An arginine on a loop of CheW, from Bacteroidota, marks this binding site, next to a short helix and strands that mix aliphatic side chains with glutamates. Every structure and outcome here is a prediction from modelled complexes, not a measurement.

Target sequence: MNVLQQADSYLTFTLDTGLFAVNVTRVLEILEIKPLVKVPMSPLFMRGVINLRGNILPVIDARIKFGMADTPFTIDSCIIVMGIGSGKDPLLVGVLVDSVREVIEIREADIQPFTGIGAFCNSELIVGMGNTGDNFAMILDPDKVFAADELIILAAAS

Starting minibinder, 64 residues: MPPSELPPEGRRAFEALDEAYDEAIREAYREAGGDPERFRELYREAFRAKHRIFVELLKKFFRR

Here is the predicted structure of the unmutated complex.
């Protein structure tokens, strides 16, 4: 068996003009946009909360978190519910994205290390860039994107 | 492909999974008999089972 031929499945999605991806094992639900209940004194990137199966789900705008333009939602806008943490009870967070695209297979060998510069480019938020055939997708690690400071905020909201 | 463009078979499969998960949670509550630790254990089992199926549905219906 050739270890370099191992591949995982990724859900691709867009933020502004960029293509991003997350391992499908971290995706719990995909929801249509619904009205958010704003949380007073929350960080700007926390757009609000929604009710998911009787539980409060914090919803984060990934565009704001990455310093992008937060243009108005469209009919393509979605909330991707992601699991955070390696424990037996993952923390759930809703992530606003501009659109959901498709699930693709990306071999580990086809992931290039992310070596950019600047605040975004030097962050450990990005696993790497994966070749999707047509272009590259920026692969996110939800645990790193929603670091401990943000986890404390999310836990307080739940 | 946007979630609104799922084929009818895919939409029905995700809906069926949601219903099955809700029923599994209700059964976990009944089986636990008021024991909160037993309920948490059963809930985690239902959650993991639902998630495995959810991932398979994503791979099946959101693939090129």
């Amino acid at each position: 068996m050739n270890v370099l031929q191992q591949a995982d499945s990724y859900l691709t999605f867009t933020l502004d003009t960029g293509l991003f991806a997350v391992n499908v094992t971290r995706v719990l639900e995909i929801l249509e946009i619904k009205p958010l209940v704003k949380v007073p004194m929350s960080p700007l990137f926390m757009r609000g909360v929604i009710n998911l199966r009787g539980n409060i789900l914090p919803v984060i705008d990934a565009r704001i978190k990455f310093g992008m333009a937060d243009t108005p939602f469209t009919i393509d806008s979605c909330i991707i519910v992601m699991g955070i943490g390696s424990g037996k009870d993952p923390l759930l967070v809703g992530v606003l994205v501009d659109s959901v695209r498709e699930v693709i297979e990306i071999r580990e060998a086809d992931i290039q290390p992310f070596t950019g510069i600047g605040a975004f480019c030097n962050s450990e938020l990005i696993v790497g860039m994966g070749n999707t055939g047509d272009n590259f997708a920026m692969i996110l690690d939800p645990d790193k994107v929603f670091a401990a400071d943000e986890l404390i905020i999310l836990a307080a909201a739940s | 492909m946007p979630p609104s463009e799922l084929p009818p078979e895919g939409r029905r499969a995700f809906e069926a999974l949601d219903e099955a998960y809700d029923e599994a949670i209700r059964e976990a509550y009944r089986e636990a008999g008021g024991d909160p630790e037993r309920f948490r254990e059963l809930y985690r089992e239902a959650f993991r089972a639902k998630h495995r199926i959810f991932v398979e549905l994503l791979k099946k219906f959101f693939r090129r």

The binder's first helix faces that arginine, target Arg53. Its second helix runs across target Val24 to Ile30 and ends beside target Val103. Each trial changes the baseline, the best design so far. Target residues are labelled as such; all others are the binder's.

Trial 1, P3K/L58Q, replaces Pro3, which rests on target Cys78, and Leu58, which covers target Val24 and Val27. The mutant should bind far less avidly than the baseline. No reliable pose emerges. A polar glutamine probably suits those valines poorly, though the lysine may share the blame.

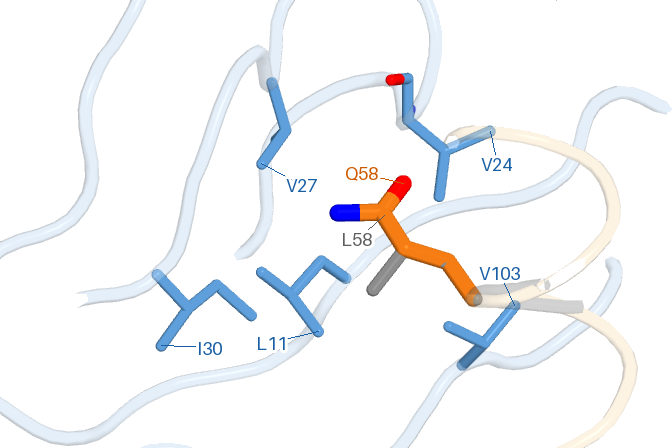
L58Q overlaid on the baseline pose near target Val24 and Val27, with the old side chain gray, the new orange and target residues blue. The close-ups each come from a single predicted structure, whose polar contacts are dashed; the description keeps to bonds found in a majority of the models.

Trial 2, V55T/F62I, alters the second helix. Val55 touches target Val24, while Phe62 lies against target Ile30, Val100 and Val103, pairing backbones with the last. Relative to the baseline, the predicted interaction is far weaker. The binder finds no settled position, perhaps because threonine adds polarity and isoleucine lacks the ring's reach.

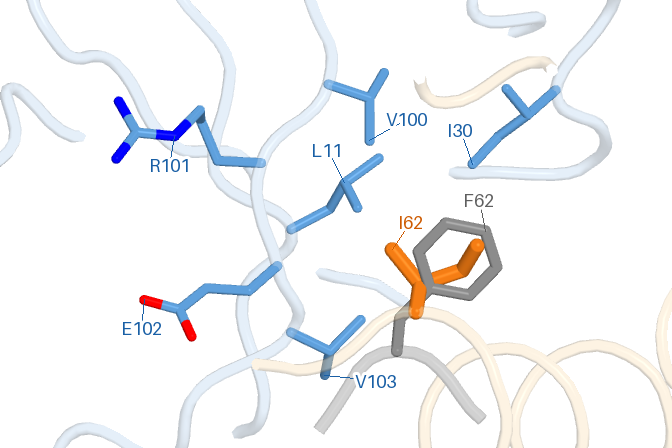
F62I beside target Ile30, Val100 and Val103.

Trial 3, Y21W/R64G, changes Tyr21, which leans on target Arg53, and terminal Arg64, salt-bridged to target Glu102. The computed call is worse. Tryptophan keeps the arginine contact, but glycine loses the bridge, and Lys50's bridge to target Glu29 also goes. Lost charge pairing is a plausible cause, although neither change is isolated.

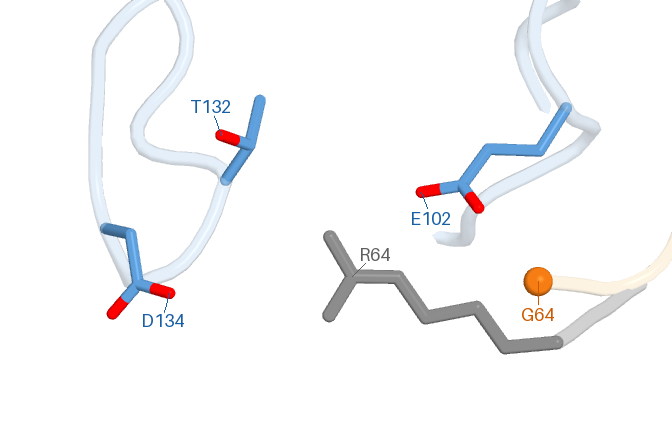
R64G near target Glu102.

Trial 4, F54K/F62M, removes two rings: Phe54, lying across target Val27, Leu28 and Glu29, and Phe62, on target Ile30, Val100 and Val103. Binding afterward is expected to be far weaker. The pose is uncertain, but a charged lysine and a flexible methionine may be poor substitutes for broad nonpolar faces.

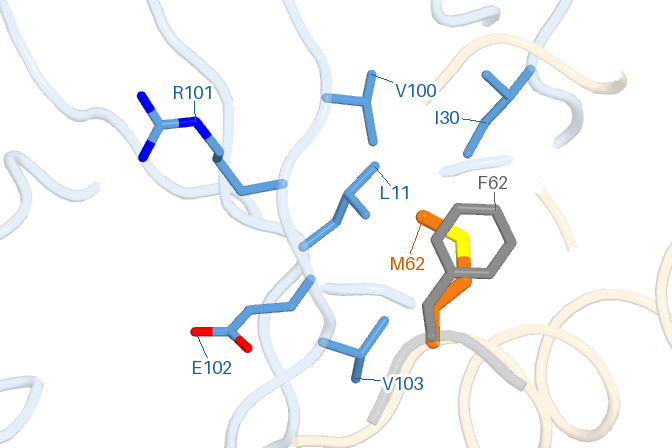
F62M beside target Ile30, Val100 and Val103.

Trial 5, F54V/R64E, shrinks the side chain over target Val27 to Glu29 and reverses the charge paired with target Glu102. Against the baseline, the prediction comes out far worse. No dependable pose forms; lost packing and repulsion between glutamates could both contribute.

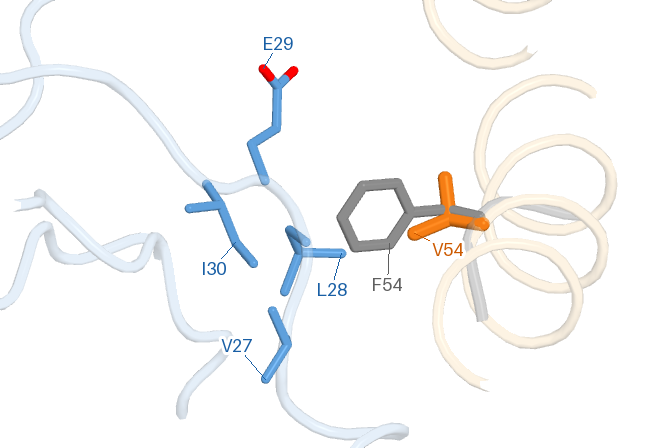
F54V overlaid on the baseline pose near target Val27 to Ile30.

Trial 6, D18A, removes a first-helix carboxylate that bridges to target Arg53 but also sits near the like charge of target Glu29. This mutant should bind much less tightly than the baseline. It cannot be placed reliably. As a lone change, it suggests that the salt bridge is worth much more than any relief from repulsion.

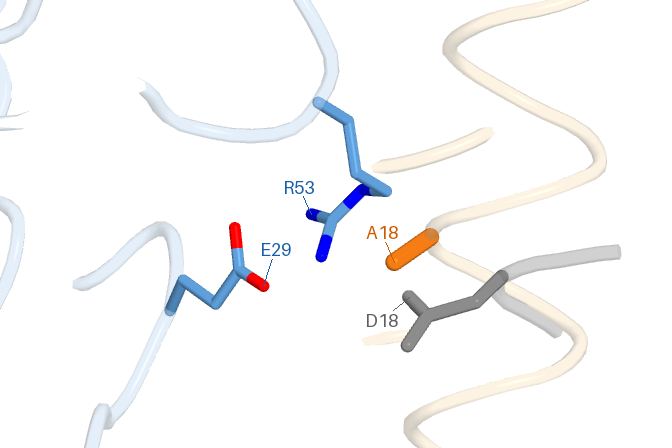
D18A with target Glu29 and Arg53.

Trial 7, R44Q/K59H, changes Arg44, which bridges to target Asp89 beside the positive target Lys88, and Lys59, which touches target Ser9. Relative to the baseline, the modelled interaction is weaker. Gln44 hydrogen-bonds to target Asp89 and His59 to target Ser9, while Arg11 gains a bridge to target Glu32. These gains may not repay the lost charge pair at position 44.

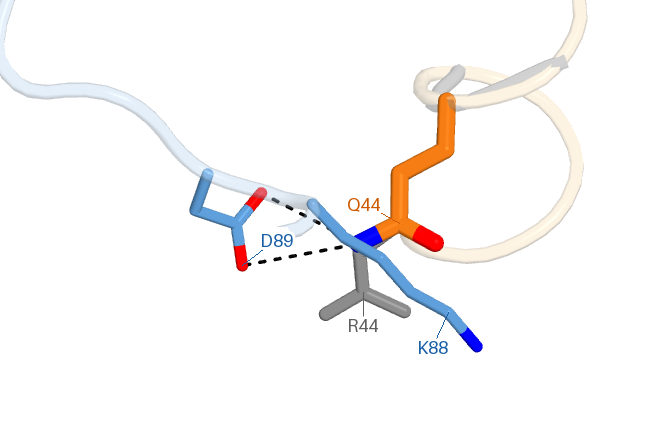
R44Q with target Lys88 and Asp89.

Trial 8, E5Q/R63H, alters both terminal loops. Glu5 has no lasting contact, and Arg63 only grazes target Val103 and Glu105. The predicted verdict is better, and both changes enter the baseline. Gln5 brushes target Ile75 and Asp76, and His63 brushes target Val103. The N-terminal loop trades its Met1 and Pro3 contacts for Pro2 on target Cys78 and a Ser4 hydrogen bond to target Glu32. Removing a negative charge near these acidic residues may help it settle.

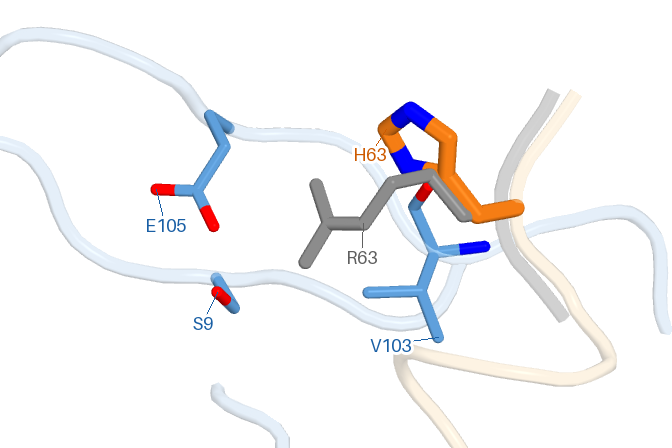
R63H near target Val103 and Glu105.

Trial 9, F47Q/F62Y, changes Phe47, on target Leu28 and Pro90, and Phe62, now against target Val100, Glu102 and Val103. Predicted binding afterward is stronger, and both changes are kept. Gln47 has no steady partner. Tyr62 retains the backbone bond to target Val103 and reaches target Ile30, as does Leu58. Preserving the ring may be what separates tyrosine from isoleucine and methionine here, but each comes with a second change.

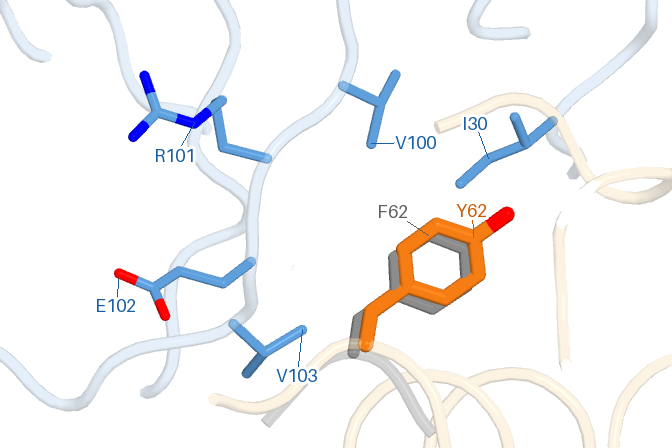
F62Y among target Ile30, Val100, Glu102 and Val103.

Trial 10, P2N, replaces the proline lying against target Asp76 and Cys78. The mutant should bind less avidly than the baseline. Asn2 hydrogen-bonds to the backbone of target Ile75, while Gln5 loses its own bond there and Leu58 leaves target Ile30. Although Pro3 gains contacts, the new bond seems merely to replace an old one, at the cost of Pro2's packing.

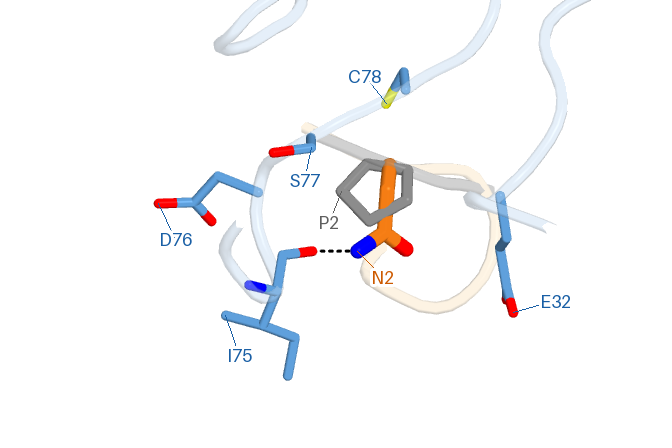
P2N near target Ile75, Asp76 and Cys78.

Trial 11, H51D/F54L, alters the middle of the second helix. His51 hydrogen-bonds to the backbone of target Thr25 and Val27, and Phe54 spans target Val27 to Glu29. Compared with the baseline, the computed interaction is far weaker. Asp51 holds no contact, and Leu54 reaches only target Leu28. Tyr21 and Asp22 also release target Arg53, suggesting that this central pair helps seat both helices.

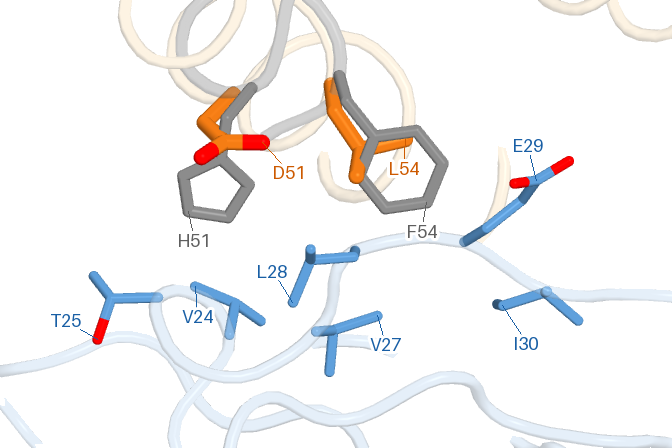
H51D/F54L with target Thr25, Val27, Leu28 and Glu29.

Trial 12, P2R/S4R, replaces Pro2, on target Asp76 and Cys78, and Ser4, hydrogen-bonded to target Glu32. The modelled call is no real difference, so the baseline stands. Arg2 keeps proline's partners and takes over Gln5's bond to target Ile75, while Arg4 lies against target Glu32. Neither forms a salt bridge, which may be why the added charge brings no gain.

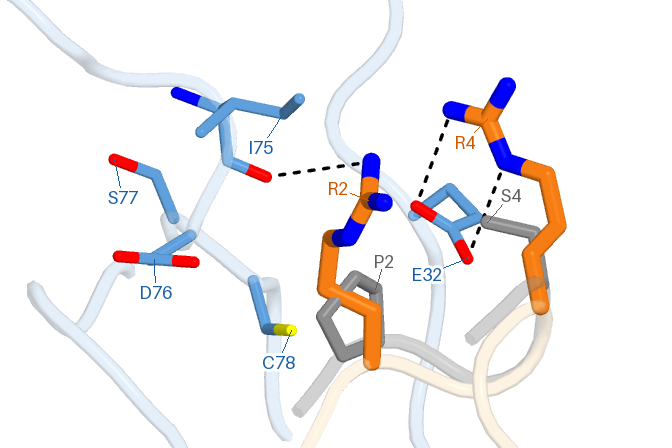
P2R/S4R near target Glu32, Ile75, Asp76 and Cys78.

Trial 13, M1P/H63R, changes Met1, now backbone-bonded to target Val100, and His63, which just skims target Val103. Binding afterward is predicted to be stronger, and both changes carry forward. Pro1 makes only glancing contact, while the restored Arg63 now bridges to target Glu105. That bridge could explain the gain, but arginine does not form it in the starting design, so any benefit appears to depend on context.

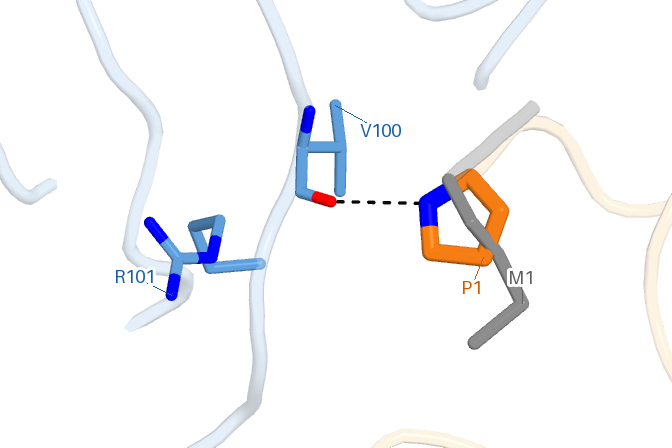
M1P near target Val100 and Arg101.

Trial 14, F54Y/L58R, adds a hydroxyl to the ring over target Val27 to Glu29 and replaces the leucine on target Val24 and Val27. Set against the baseline, the prediction is far worse. No trustworthy pose results. Arginine, like glutamine earlier, probably fits the valines badly; tyrosine's own effect cannot be separated.

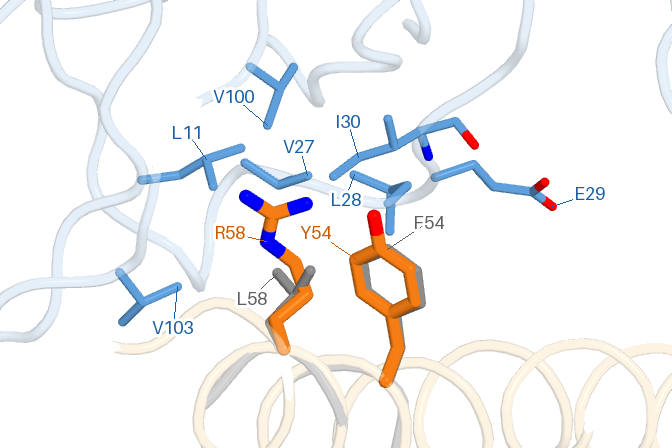
F54Y/L58R overlaid on the baseline pose near target Val27 to Ile30.

Trial 15, K50H, replaces a lysine that bonds to the backbone of target Leu28 and bridges to target Glu29, close to the like charge of target Arg53. The mutant should bind more avidly, and it becomes the baseline. His50 rests against target Glu29. Elsewhere, Ile25 meets target Arg53, Tyr43 hydrogen-bonds to target Asn55, and Gln47 reaches target Leu28. A mostly neutral histidine plausibly eases repulsion and lets the helices close around the arginine's loop.

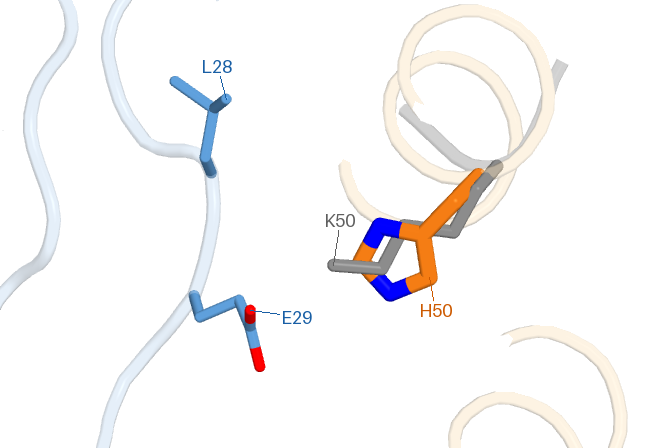
K50H beside target Leu28 and Glu29.

Trial 16, Y21F, takes the hydroxyl off the ring touching target Arg53. The predicted interaction is neither appreciably stronger nor weaker, and the baseline keeps tyrosine. Phe21 holds the same contact, and Arg48 gains a bridge to target Asp89. The hydroxyl appears dispensable.

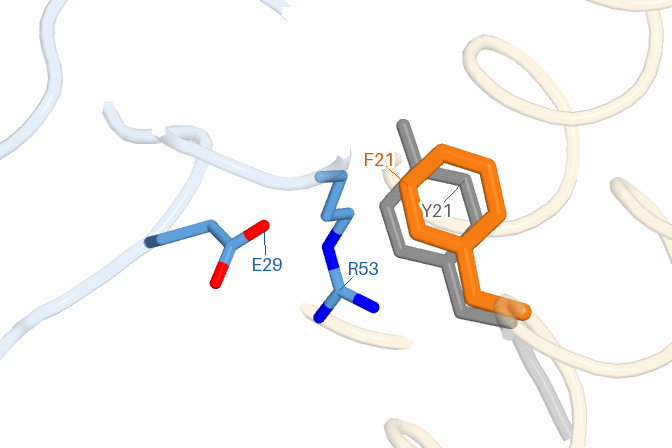
Y21F with target Glu29 and Arg53.

Trial 17, D22E/F54R, lengthens the acid bridged to target Arg53 and replaces the ring now covering target Val27 to Ile30. The computed call is far worse. Glu22 keeps its bridge. Arg54 pairs with target Glu29 and bonds to the backbone of target Leu28, but it sits near target Arg53, and His50 loses its contact. The new polar bonds probably cannot offset repulsion and lost nonpolar packing.

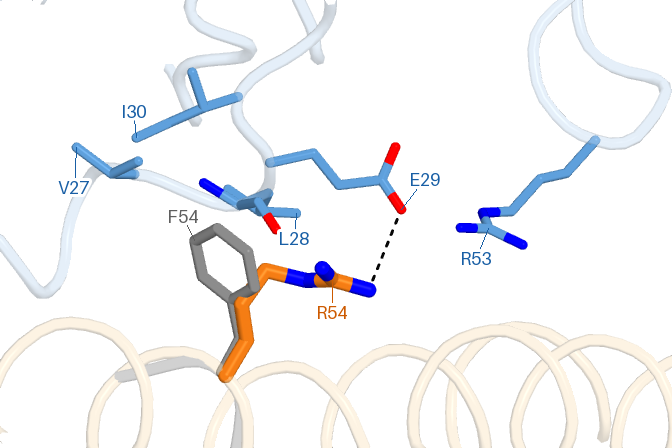
F54R with target Val27 to Ile30 and Arg53.

The best design comes from trial 15. It carries M1P/E5Q/F47Q/K50H/F62Y and is predicted to bind far better than the start, with a confidently modelled interface.

Final sequence: PPPSQLPPEGRRAFEALDEAYDEAIREAYREAGGDPERFRELYREAQRAHHRIFVELLKKFYRR

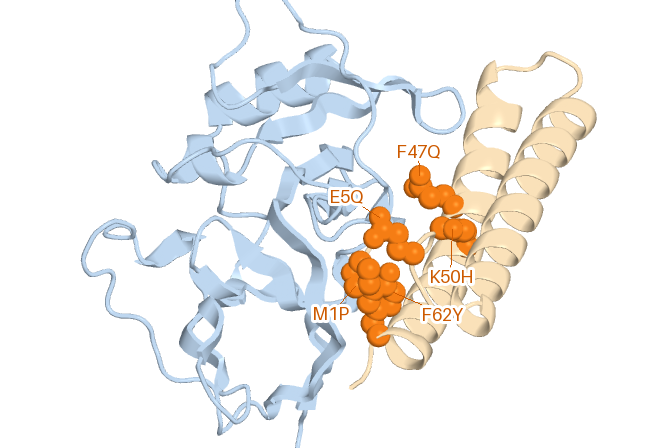
The final complex, with the target pale blue, the binder pale orange and side chains that differ from the start as orange spheres.

The predictions favor a second helix that covers target Val24 to Ile30 with His51 bonding to the backbone, phenylalanine at 54 and nonpolar Val55 and Leu58, followed by an aromatic residue at 62 beside target Val103. Most of that evidence comes from paired changes. Around target Arg53, they favor acids at 18 and 22, a tyrosine or phenylalanine at 21, and histidine over lysine at 50, with single changes supporting Asp18 and His50 directly. At the edges, the favored design keeps Pro2 and a neutral Gln5, and pairs arginines at 44, 63 and 64 with target Asp89, Glu105 and Glu102.

The changes to avoid, by these predictions, are removing Asp18, replacing Phe54, putting polar or charged side chains at 58, and losing the ring at 62. Extra hydrogen bonds or salt bridges seem a poor trade when they cost nonpolar packing.